# Reading a minibinder interface on a halobacterial UspA domain

The binder covers a mixed surface on a UspA domain-containing protein from Halobacteria: the end of a helix and the largely nonpolar loop after it, a neighbouring loop bearing an aspartate, and a strand leading into the charged C-terminal tail. The binder is a 74-residue helical miniprotein that faces this surface with its second and third helices.

Target sequence: MSEIVFAIDDDEERVGRQVRTVAADLPMRTDDLSVTVLHVFSDNPTGASITQFQTARFAEEELEAAGIDVELVGRGGDPSTEIVGYADEAGADLICLAGRKRSPTGKALFGSVTQDIILTTELPVLIAGDERT

Starting binder: SISKEEILKLFDELIEELEKQGRKNAKQVIKLAKRLFKKGESPEGMIEFLKDFQEKFNIDSEILDRIIEELEKQ

Folding the sequences together gives this model.
Amino acid sequence: MSEIVFAIDDDEERVGRQVRTVAADLPMRTDDLSVTVLHVFSDNPTGASITQFQTARFAEEELEAAGIDVELVGRGGDPSTEIVGYADEAGADLICLAGRKRSPTGKALFGSVTQDIILTTELPVLIAGDERT
Amino acid sequence: SISKEEILKLFDELIEELEKQGRKNAKQVIKLAKRLFKKGESPEGMIEFLKDFQEKFNIDSEILDRIIEELEKQ
Repeated sequence: MSEIVFAIDDDEERVGRQVRTVAADLPMRTDDLSVTVLHVFSDNPTGASITQFQTARFAEEELEAAGIDVELVGRGGDPSTEIVGYADEAGADLICLAGRKRSPTGKALFGSVTQDIILTTELPVLIAGDERT
Repeated sequence: SISKEEILKLFDELIEELEKQGRKNAKQVIKLAKRLFKKGESPEGMIEFLKDFQEKFNIDSEILDRIIEELEKQ
């Protein structure tokens, strides 16, 4: 059983790419996967915040439909710190980050949070691929 | 047959090859494979992983072929 942390934002299309990356592109059986869908809120959310987060519910529905065990987790604070910290605490095997947005020139660029996570964690960090990029 | 440590070295060589080719996600998937191997994933499980990786990422690598061959000897 492999433990994967999905660090999600509020963009359903980007989160949809994360689902496809894990459900279709990883060389693993879906019944060998356990996914935590994690969102880091900029304010300090209370307990119901993650279950009311639309893209978290979207990811949960899509991953469960693919036969993947799912848990939703909300944290508050600095995104890179909380994502790496949660992944370490949970004993995760992989962090999956949202796909990059295309620039006006069509180049894919990493945001600062993504770069911080890659530089900070010892875990593999998979960036949700997009065959159109 | 070669040792676990020698297989881990081959994983590191493959990671380096993929980095040099700019295959960022493929590199990360092999880092996951190496992690699972270190945690005691069976040779059969690793072979299944690596063959599926080879097909899905369209990998043509003598290093990857060597890793699979060495695991098949287990």

All structures and binding outcomes here are computed predictions, not measurements. Each candidate makes one edit to the baseline, the best design so far, and is compared with it.

## Helix 3 and the end of the target helix

The way I see it, F57W is a large predicted gain for binding. The binder's phenylalanine only grazes target D25, whereas tryptophan rests against target D25 and R132 and hydrogen-bonds to the D25 backbone. The larger ring and its NH donor plausibly suit a helix end, where carbonyls often lack partners. Elsewhere, the binder's K24 backbone gains a hydrogen bond to target E131, while binder K56 loses contacts with target D25 and L26. W57 joins the baseline.

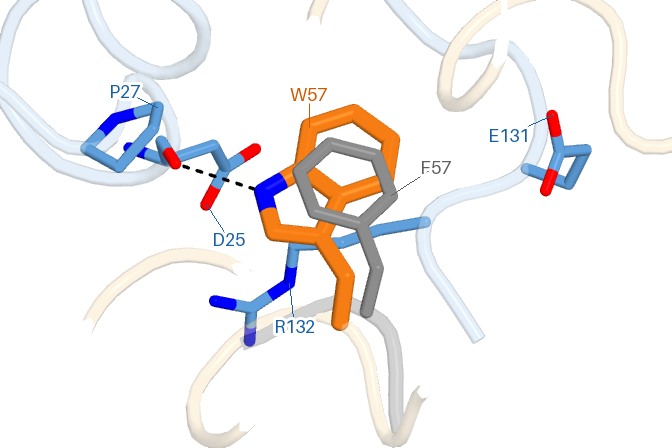
F57W beside target D25, P27, E131 and R132, with the old side chain gray, the new one orange and target residues blue. In every panel, a dashed line is a polar contact in that particular model; only those that persist from model to model count as bonds in the text.

## Around target D93 and R29

With K39M in place, the binder is predicted to underperform the baseline badly. Binder K39, on helix 2, forms a salt bridge with target D93. Methionine has similar reach but no charge, and the variant cannot be placed reliably on the target, which suggests that the charge matters.

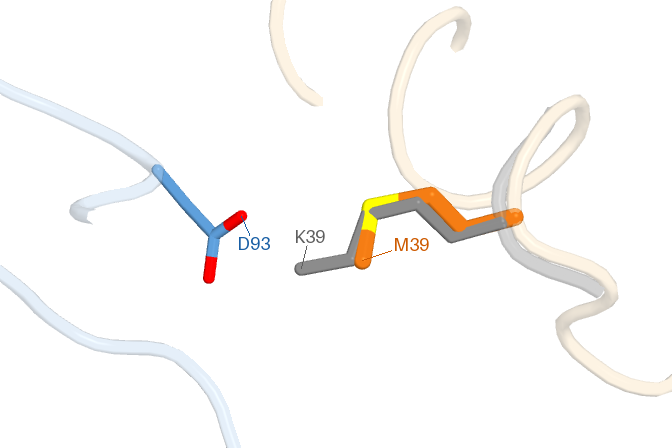
K39M near target D93, with the variant laid onto the baseline pose.

If the binder is given E48D, it is expected to bind about the same. Shortening this helix 3 side chain breaks its salt bridge with target R29 and leaves no lasting contact, so that bridge appears dispensable. The baseline keeps E48.

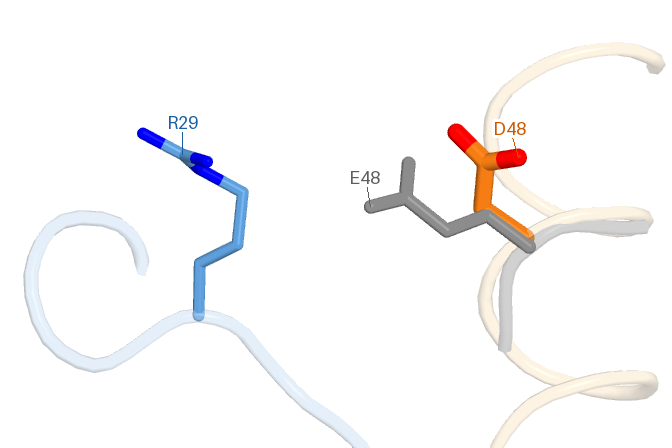
E48D beside target R29.

I read R35Q as a heavy loss for predicted binding. From helix 2, the arginine lies against target D93, pairs with its charge and hydrogen-bonds to the backbone of target A92. With glutamine, no dependable binding arrangement emerges. A shorter, neutral side chain probably cannot do these jobs together.

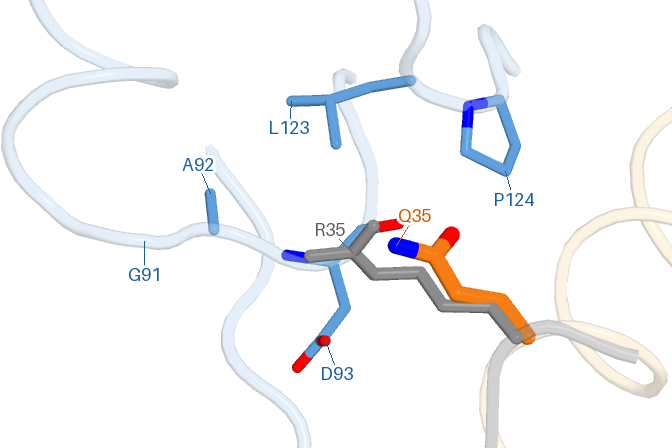
R35Q among target A92, D93, L123 and P124.

With L32H in place, the modelled binder falls far below the baseline. Binder L32, also on helix 2, nestles against target L26 and D93. The histidine variant has no convincing placement, perhaps because a flat, polar ring fits poorly where leucine sits.

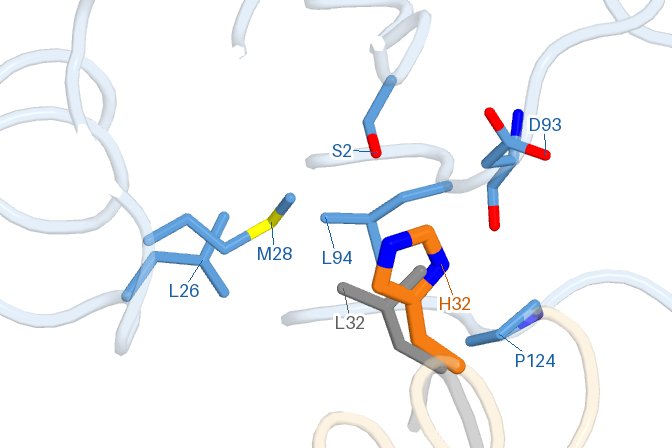
L32H laid onto the baseline pose, near target L26, M28, D93 and L94.

Given L32N, the binder is expected to bind far worse. Asparagine is close to leucine in size, yet here too the binder's position becomes uncertain. Together with histidine, this suggests that the spot beside target L26 needs a nonpolar side chain.

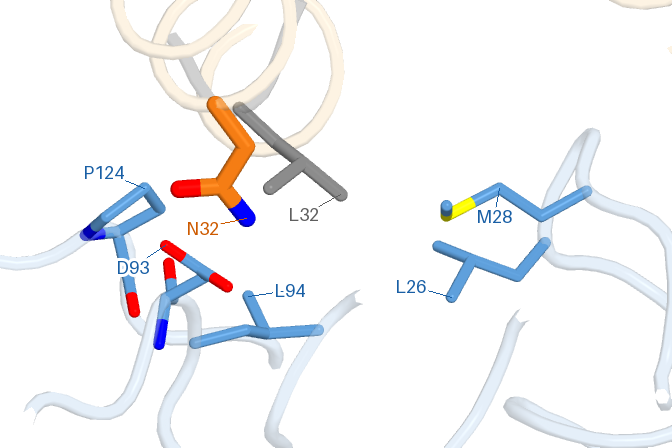
L32N laid onto the baseline pose, near target L26, M28, D93 and L94.

## The start of helix 2 and the target strand

As I see it, N25A is a non-event for predicted binding. Binder N25 touches target L126 and E131 and hydrogen-bonds to the backbone of target I127. Alanine gives up the strand contacts but keeps those to E131, including a hydrogen bond from its own backbone. Binder R23 now meets E131, possibly compensating, while binder E48 loses its bridge to target R29. The baseline keeps N25.

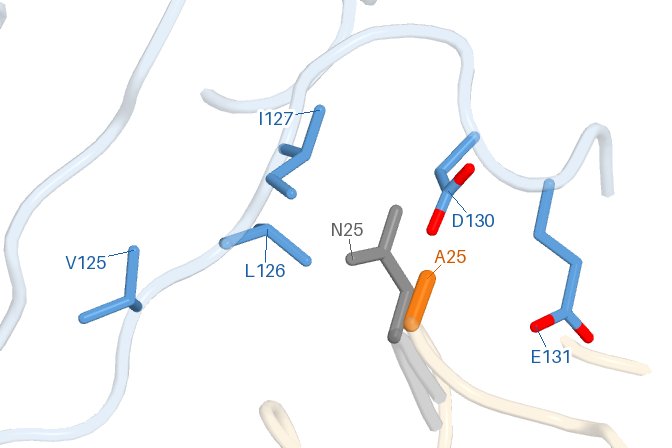
N25A beside target L126, I127 and E131.

With N25K in place, the binder underperforms the baseline in the prediction. Lysine still touches target L126 but trades the I127 hydrogen bond for contacts with target T133 and the E131 backbone. The binder's K24 backbone switches from E131 to T133, and binder L32 parts from target L26. Since alanine also loses the I127 bond, the cost more likely comes from accommodating a long, charged side chain.

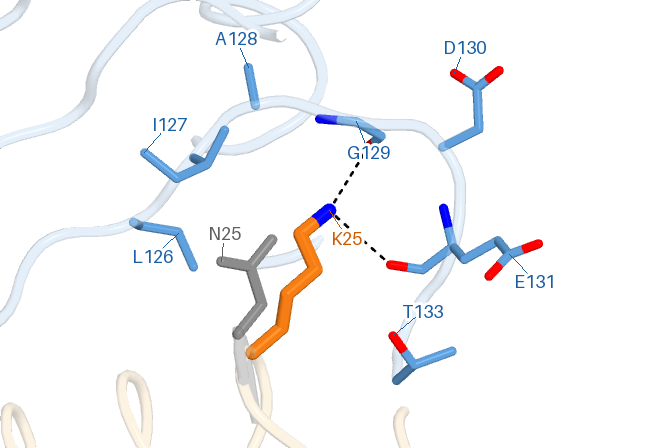
N25K beside target L126, I127, E131 and T133.

## Charged positions across the binder's helices

If the binder is given E48P, it is predicted to bind worse. The salt bridge to target R29 disappears, but aspartate loses it without penalty. The likelier cause is strain in helix 3, since proline lacks the backbone NH that helical hydrogen bonding needs.

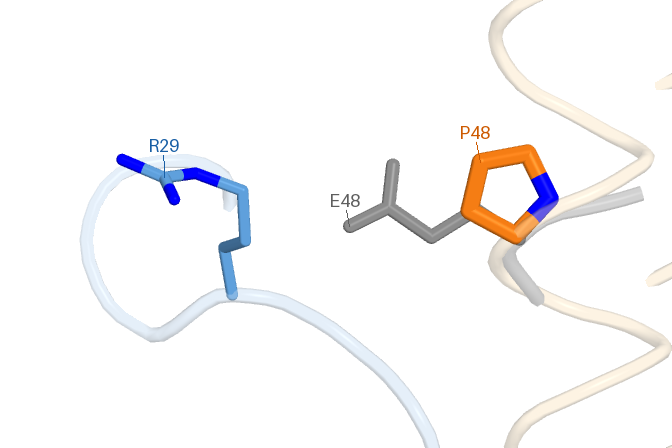
E48P beside target R29.

To my eye, K39S is a large predicted loss for binding. Serine has neither the length nor the charge to bridge to target D93, and the variant finds no trustworthy pose. Long methionine and small, polar serine fare alike, pointing to the missing positive charge.

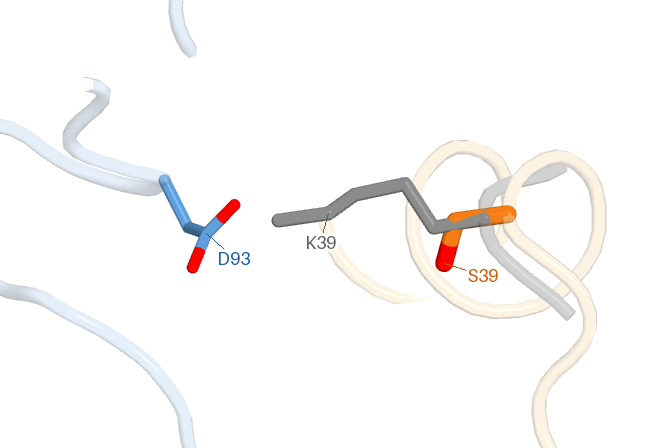
K39S near target D93, with the variant laid onto the baseline pose.

With E69K in place, the binder roughly matches the baseline in computed binding. Neither side chain at this helix 4 position keeps contact with the target, which probably explains why reversing the charge matters so little. The edit is not kept.

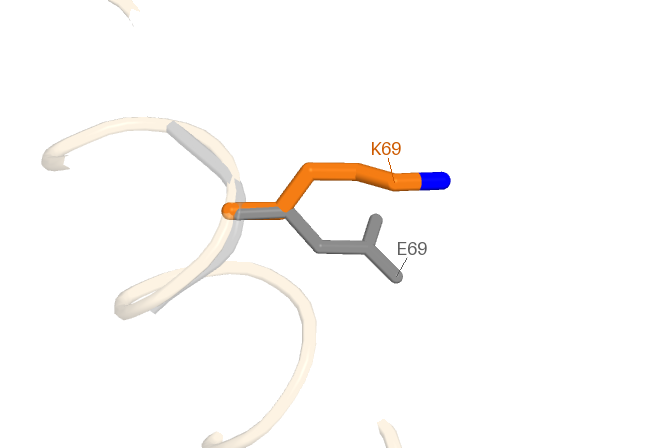
E69K, with no target residue close enough to draw.

## Beside target P124 and P27

Given K31E, the binder is expected to bind much worse. Both side chains touch target P124 from helix 2. Binder L32 gains contact with target L94 and binder E48 loses its bridge to target R29, but these shifts do not explain so large a drop. One possibility is repulsion between the new carboxylate and this acidic target.

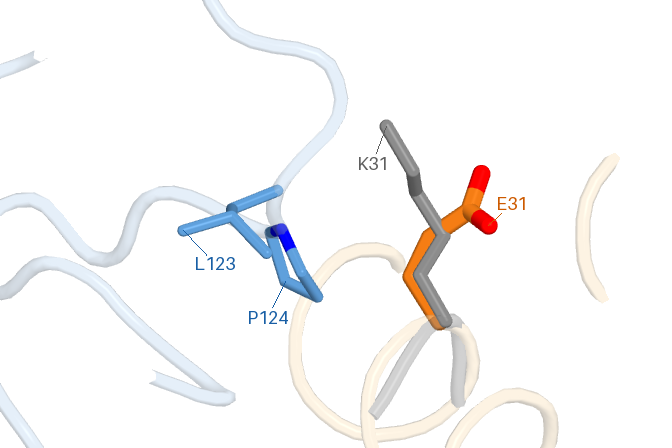
K31E beside target L123 and P124.

The way I see it, F53M is a loss for modelled binding. Methionine, like phenylalanine, reaches from helix 3 to target P27, but binder L32 no longer meets target L26. An aromatic face often sits well against proline, and here it may also support the neighbouring packing.

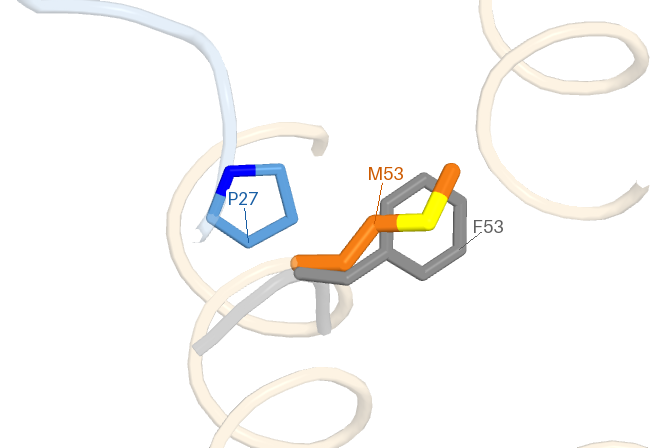
F53M beside target P27.

## Along the target strand

With K24Y in place, the binder is predicted to outperform the baseline. At the start of helix 2, lysine engages the target only through a backbone hydrogen bond to E131. Tyrosine gives this up, lies against target I127 and hydrogen-bonds to the backbone of target V125. Its ring and hydroxyl seem well matched to a strand offering both nonpolar surface and polar backbone. Y24 joins W57 in the baseline.

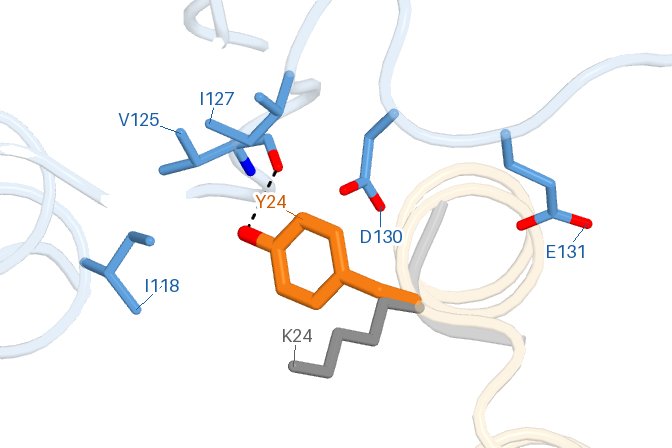
K24Y among target I118, V125, I127 and E131.

## Helix 3 opposite target D25 and R29

If the binder is given W57N, it is expected to bind worse. In this baseline, tryptophan touches target D25 and E131 and hydrogen-bonds to the D25 backbone. Asparagine holds none of these contacts, and binder R35 also loses touch with target L123. The amide can donate a hydrogen bond but is probably too short to reach.

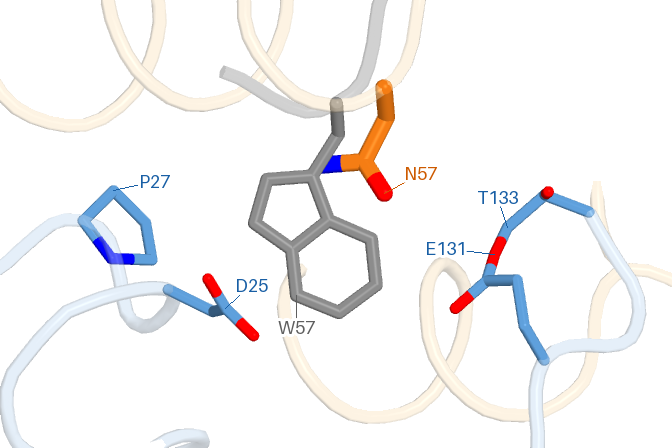
W57N near target D25, P27, E131 and T133.

I read E48D, now made alongside Y24, as a non-event for predicted binding. Aspartate again drops the salt bridge to target R29 with nothing in its place, reinforcing the inference that this pairing contributes little. E48 stays.

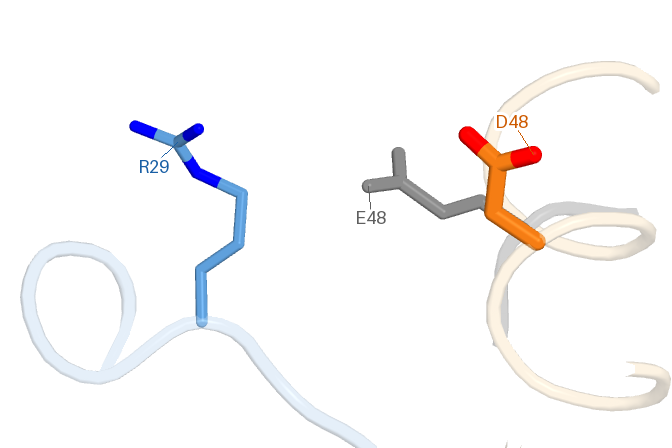
E48D beside target R29 in the Y24 background.

With W57H in place, the modelled binder underperforms the baseline. Histidine keeps the hydrogen bond to the target D25 backbone but loses the packing against D25 and E131. Binder K56 shifts its hydrogen bond from the backbone of target A24 to that of L26, and binder Q28 leaves target L126. The bond to D25 alone therefore seems insufficient without tryptophan's broad ring.

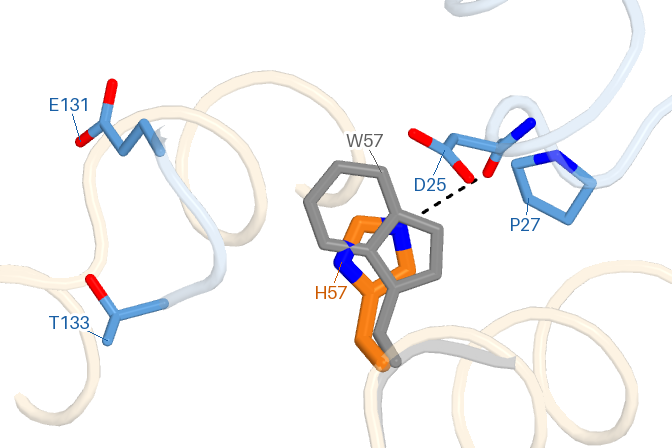
W57H near target D25, P27, E131 and T133.

## The whole interface

The best design carries F57W and K24Y. Its interface is modelled with confidence, and it is predicted to bind far better than the starting binder.

Final binder: SISKEEILKLFDELIEELEKQGRYNAKQVIKLAKRLFKKGESPEGMIEFLKDFQEKWNIDSEILDRIIEELEKQ

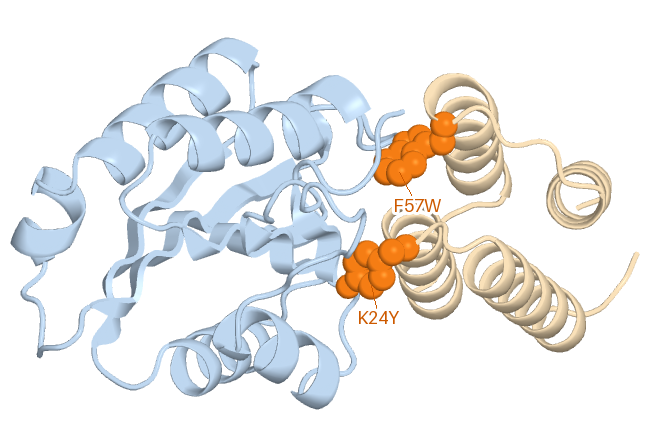
The final complex, with the target pale blue, the binder pale orange and the side chains from K24Y and F57W as orange spheres.

The predictions favor large aromatic side chains that also hydrogen-bond to the target backbone: tryptophan at binder position 57, by target D25, and tyrosine at binder position 24, by target V125 and I127. They favor keeping the binder's positive R35 and K39 opposite target D93, and its K31 beside target P124. Against target L26 and P27, they prefer the binder's nonpolar L32 and aromatic F53.

On the binder, they disfavor neutral replacements at 35 or 39, polar residues at 32, glutamate at 31, methionine at 53 and smaller side chains at 57. There is more freedom at 25, 48 and 69, which accept alanine, aspartate and lysine respectively. Even so, the predictions argue against lysine at 25 and a helix-breaking proline at 48.